The target was an HMA domain-containing protein from Bacteroidota, and the sequence shown may be a single domain of it.

Target sequence: MKTSKFKTNAKCGGCVARIGEKLDKMIPGQQWDIDLTTPERILTVTSDEPDDKIVAAVVDAGYKAEKL

Starting binder sequence: NNESEGERRERIRKIMRIMRQFLNVVERAKEREDKELLKEIFESFAVEFRKLRVPEEVLNRMARVIEAGEDDVFDQVMRLIREHMRELARQ

All structures and outcomes described here were predicted by computation, and none was measured in an experiment.

The first variant, R28→E in helix 1 of the binder, had lower predicted affinity than the starting design. The substitution reversed a positive charge, but neither design could be placed reliably on the target, so the loss could not be traced to a contact.

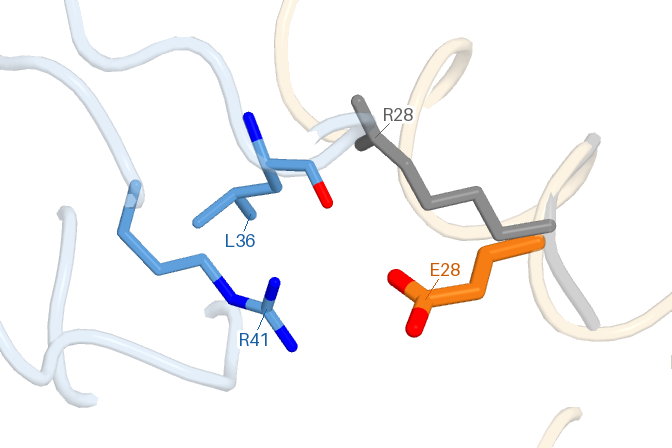
Binder R28→E, with the old binder laid onto the new pose, the old side chain in gray, the new one in orange, and target L36 and R41 in blue. The close-ups each come from a single predicted structure, whose polar contacts are dashed; some don't hold up in repeat predictions, and the text doesn't count them.

F45→V, in binder helix 2, was inferior to the starting design by the score. A large aromatic ring gave way to a small branched side chain with less nonpolar surface. The binding mode remained uncertain, leaving no structural explanation.

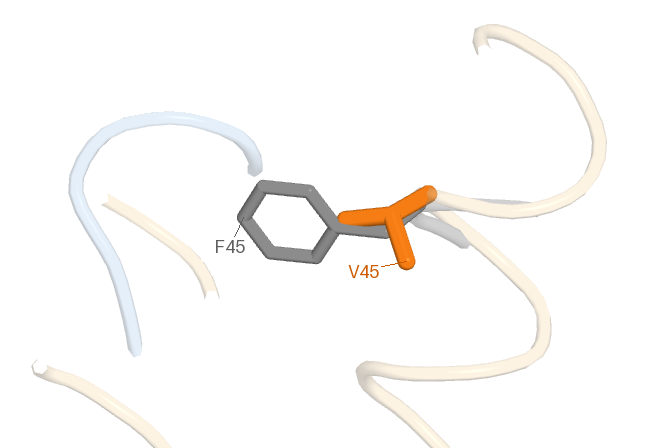
Binder F45→V, with the old binder superposed on the new pose and no target residue near enough to draw.

The helix 1 substitution R17→H was predicted to be harmful. Histidine is shorter than arginine and mostly uncharged at neutral pH, but without a dependable model of the complex it was unclear which difference mattered.

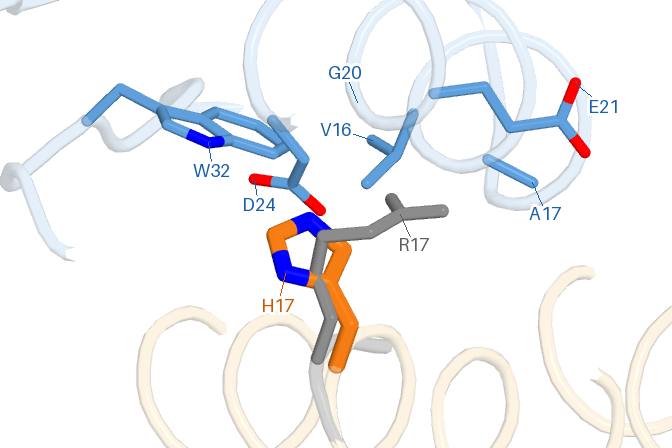
Binder R17→H with target V16, A17, G20, E21, D24 and W32.

R13→P, also in helix 1, left predicted affinity about the same. Proline usually disrupts a helix, yet no penalty was apparent in a binder that had no well-defined position on the target with either residue. The starting design was retained.

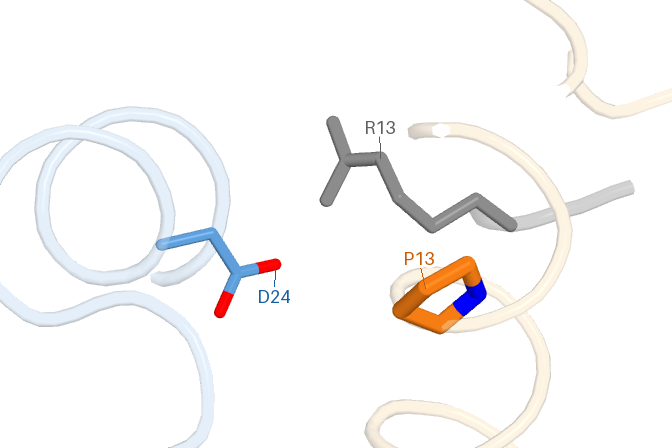
Binder R13→P with target D24.

At the same position, R13→L was predicted to be harmless but no improvement. Leucine suits a helix far better than proline does, but it too left the binding mode unresolved, and it was not carried forward.

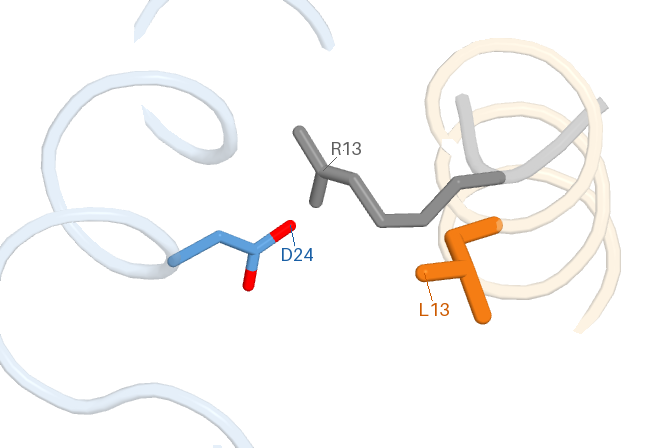
Binder R13→L with target D24.

With R28→Y in helix 1, predicted affinity was lower than for the starting design. An uncharged aromatic residue thus served less well than arginine, as glutamate had, although the complex was too uncertain to show why.

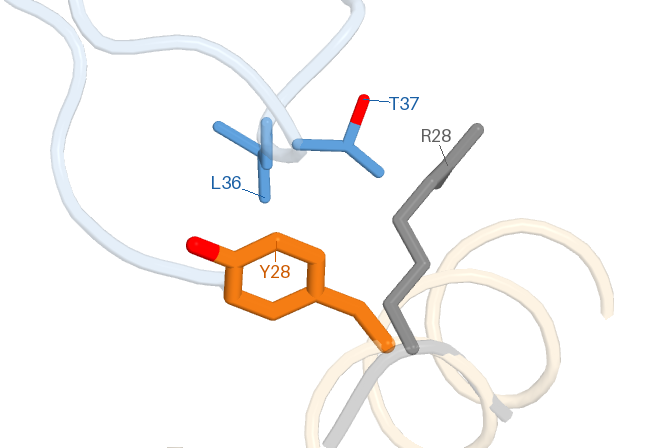
Binder R28→Y with target L36 and T37, the old binder overlaid on the new pose.

The variant carrying E48→L in helix 2 was inferior by the score. It exchanged a carboxylate for a nonpolar side chain, and no trustworthy contacts could be assigned to either. The starting sequence remained the best design so far.

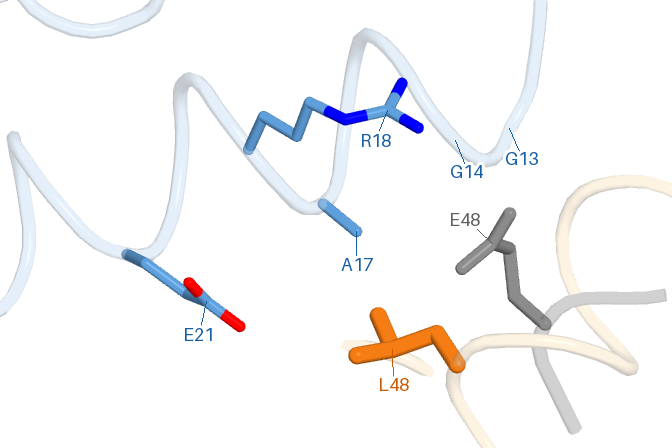
Binder E48→L with target G13, G14, A17, R18 and E21.

I18→L, in helix 1, was predicted to be helpful. The previously unplaced binder now adopted a well-defined pose, with its L18 resting against V16 and A17 of a target helix. Leucine and isoleucine are equal in size, but leucine branches farther from the backbone and favors helices more. Either feature may have helped it fit this small nonpolar patch. The variant became the best design so far.

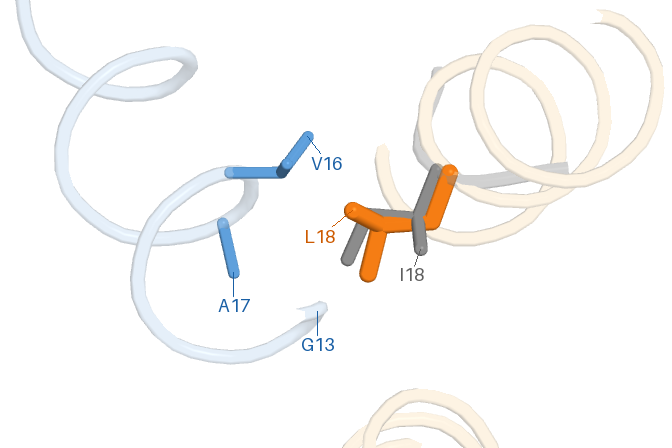
Binder I18→L with target G13, V16 and A17.

On this new background, E48→M in helix 2 gave much lower predicted affinity. Binder E48 had lain against target G14 and A17, whereas with methionine the binder no longer had a reliable pose. Since leucine had also been unfavorable here, the position appeared to need the charge or polarity of glutamate, and a side chain of similar length was not enough.

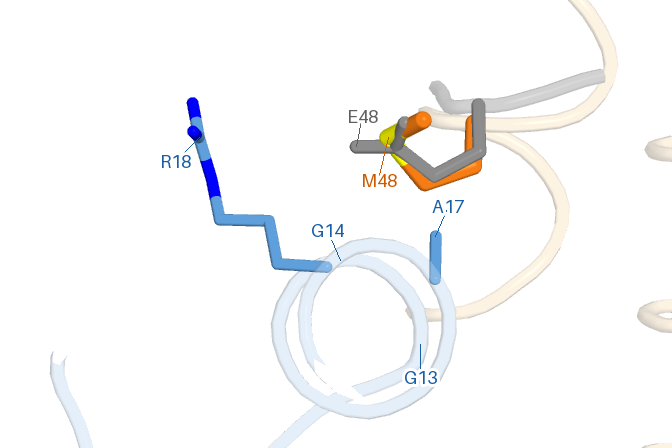
Binder E48→M with target G13, G14, A17 and R18.

L18→W in helix 1 was far inferior by the score to the best design so far. Leucine had fitted against target V16 and A17, but the tryptophan variant could not be docked with confidence. The indole was probably too bulky for a site that had distinguished even leucine from isoleucine.

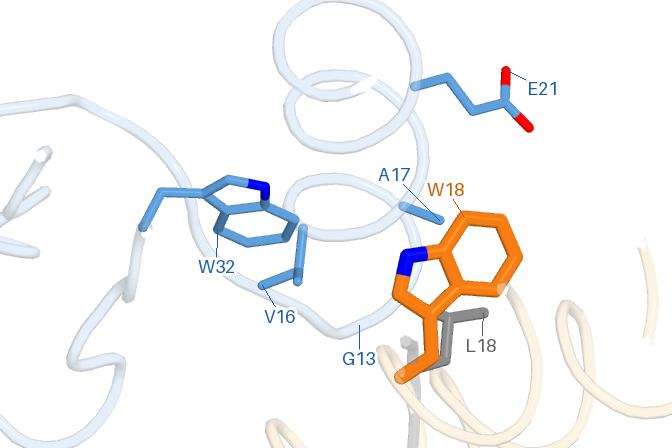
Binder L18→W with target G13, V16, A17, E21 and W32.

The substitution R28→T in helix 1 was predicted to be very harmful. Binder R28 had formed salt bridges with D33 and D35 on a target strand and had packed against target D35 and T37. With threonine, the binding mode became uncertain. A long, positively charged side chain seemed to be needed opposite these aspartates, which would also fit the earlier losses with glutamate and tyrosine.

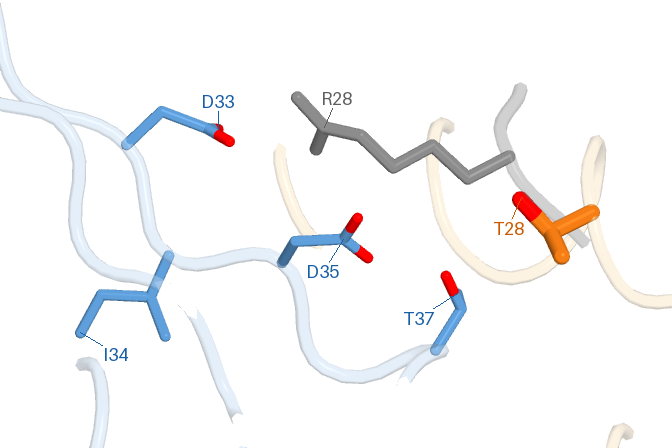
Binder R28→T with target D33, I34, D35 and T37.

For V25→N, in helix 1, predicted affinity was much higher. Valine had offered only packing against target L36. Asparagine preserved that contact and added hydrogen bonds to the backbone of target I34 and L36, although binder R17 lost its packing against target W32. Exposed backbone groups along a strand are good partners for a side-chain amide, and satisfying them probably accounted for the gain. This variant, carrying L18 and N25, became the best design so far.

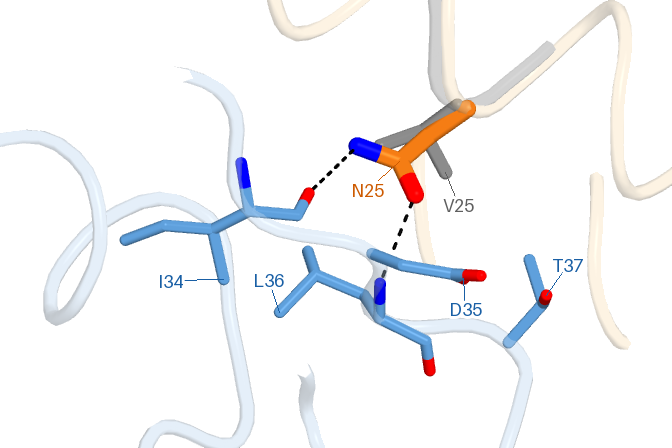
Binder V25→N with target I34, D35, L36 and T37.

F45→T in helix 2 was markedly inferior by the score. The phenylalanine had spanned target G13, V16 and L36, whereas threonine only grazed G13. Binder I41 gained contact with target L36, but this evidently did not compensate. A small polar residue probably left much of the nonpolar surface between the target's helix and loop uncovered.

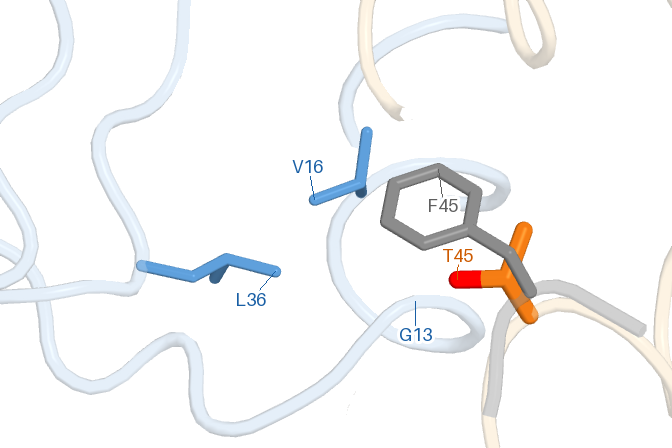
Binder F45→T with target G13, V16 and L36.

The helix 1 variant Q21→V was superior by the score. Glutamine had packed against target V16 and W32 and hydrogen-bonded to the backbone of target W32 and I34. Valine kept the packing and gave up those bonds, while binder N24 gained packing against target D33. A compact hydrophobic residue may have suited this nonpolar patch better than a flexible amide, whose hydrogen bonds need not repay the cost of shedding water. V21 joined L18 and N25 in the best design so far.

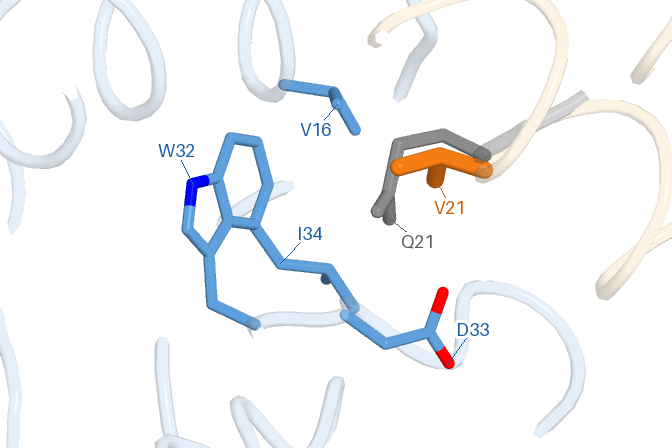
Binder Q21→V with target V16, W32, D33 and I34.

Next to it in helix 1, R20→F lowered predicted affinity. Arginine had made no persistent contact with the target, and phenylalanine only brushed target Q31 and W32. These contacts did not explain the loss, though placing a hydrophobic ring at a probably exposed position may have contributed.

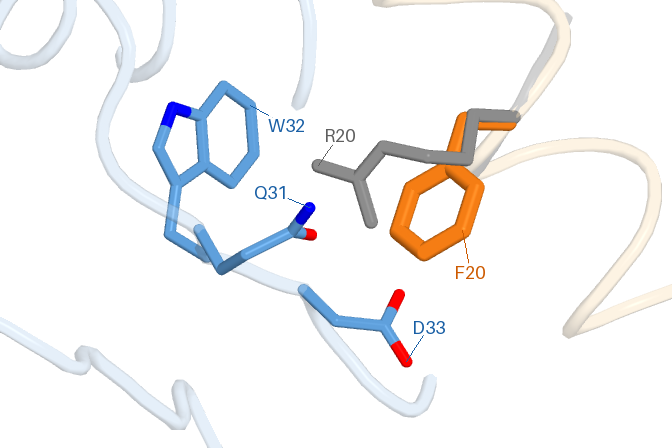
Binder R20→F with target Q31, W32 and D33.

S44→V, in helix 2, was predicted to be harmful. Serine had sat against target C12 and hydrogen-bonded to the backbone of target G13, and valine kept only the C12 contact. Binder E48 gained packing against target G13, but binder F45 lost its packing with target G13 and V16, as did binder N25 with target L36. The substitution therefore seemed both to remove a useful hydroxyl and to disturb the fit of other interface residues.

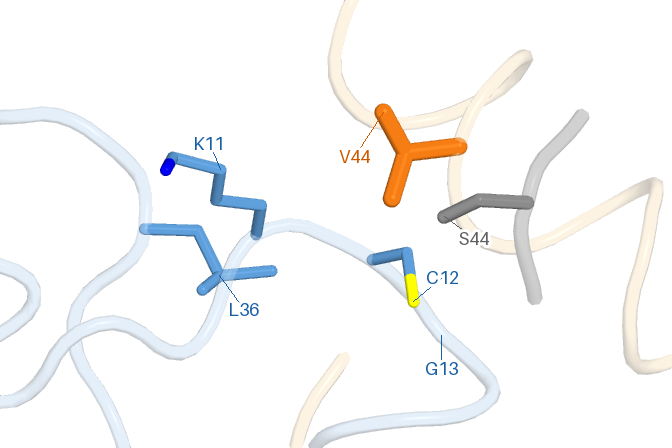
Binder S44→V with target K11, C12, G13 and L36.

With R32→N in helix 1, predicted affinity was essentially unchanged. Arginine had leaned on T37 in a target loop, while the shorter asparagine made no lasting contact, suggesting that this interaction contributed little. The best design so far kept its arginine.

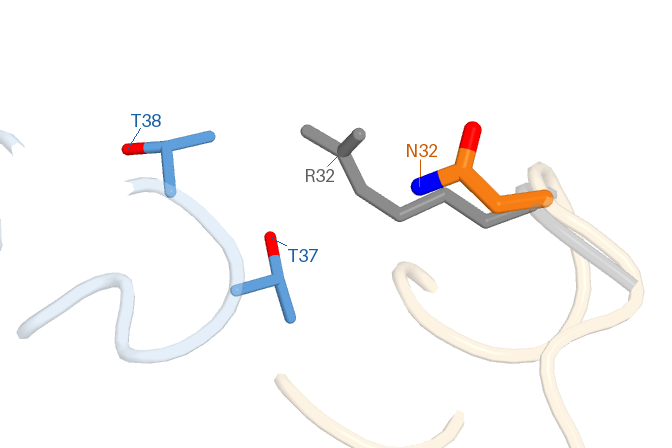
Binder R32→N with target T37 and T38.

N25→V, which restored the starting residue at this helix 1 position, gave far lower predicted affinity. Valine still touched target L36, and binder I41 gained contact with the same residue, but the hydrogen bonds to the backbone of target I34 and L36 were gone. The advantage of asparagine thus held with either glutamine or valine at binder position 21, supporting the inference that those bonds mattered.

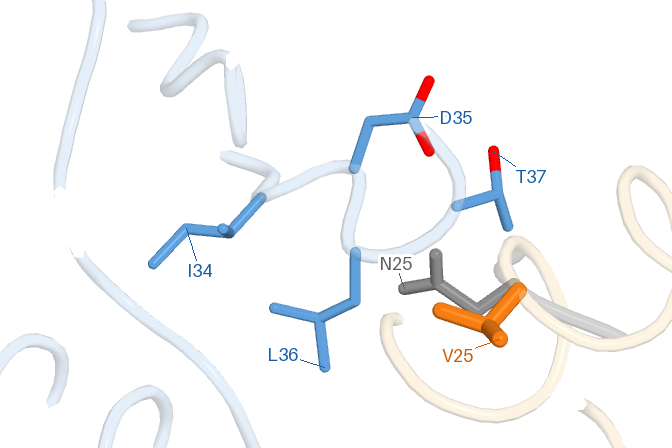
Binder N25→V with target I34, D35, L36 and T37.

In helix 2, F45→Y was predicted to be strongly harmful. Tyrosine retained the contacts that phenylalanine had made with target G13 and L36 but lost the one with target V16. The added hydroxyl may have been too large or too polar for this site, displacing the ring. Together with the valine and threonine variants, this pointed to a need for both the size and the nonpolar character of phenylalanine.

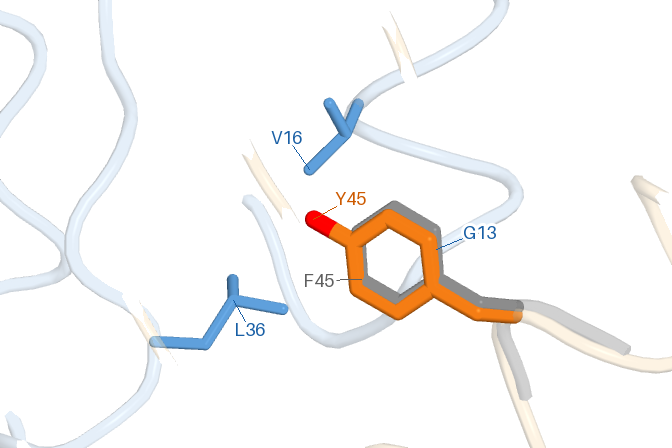
Binder F45→Y with target G13, V16 and L36.

The best design overall combined I18→L, Q21→V and V25→N. It was far superior to the starting design by the score, and its interface was modelled with confidence.

Final binder sequence: NNESEGERRERIRKIMRLMRVFLNNVERAKEREDKELLKEIFESFAVEFRKLRVPEEVLNRMARVIEAGEDDVFDQVMRLIREHMRELARQ

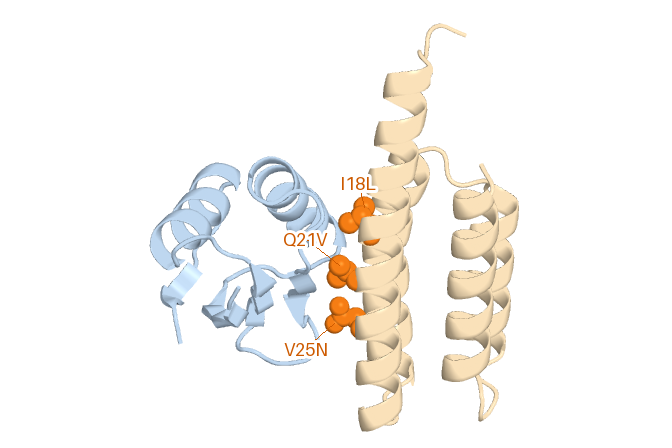
The whole final complex, with the target in pale blue, the binder in pale orange, and the side chains that differ from the start as orange spheres.

Taken together, the predictions favored a binder that covered the target's nonpolar surface with closely fitted side chains. These were leucine at binder position 18 against target V16 and A17, valine at 21 against target V16 and W32, and phenylalanine at 45 across target G13, V16 and L36. Along the target strand and its adjoining loop, they favored polar partners: asparagine at 25 for the backbone of target I34 and L36, and arginine at 28 for target D33 and D35. In binder helix 2, they preferred serine at 44, bonded to the backbone of target G13, and glutamate at 48, which formed a salt bridge with target R18 in the final model.

In that model, binder R17 also paired with target D24, hydrogen-bonded to the backbone of target Q30 and again lay against target W32, consistent with the preference for arginine over histidine. Binder N24 hydrogen-bonded to target D33, binder L37 touched target T37, and binder K51 sat near the like charge of target R18, but no variant probed these positions. The contact made by binder R32 appeared dispensable.

The predictions argued against removing the charges at binder positions 17, 28 and 48, replacing the hydrogen-bonding residues at 25 and 44 with valine, placing a bulky aromatic at 18 or 20, and shrinking the side chain at 45 or adding a hydroxyl to it. They favored nonpolar residues only where the shape matched the target, with short polar side chains meeting its backbone and opposite charges facing its charged residues.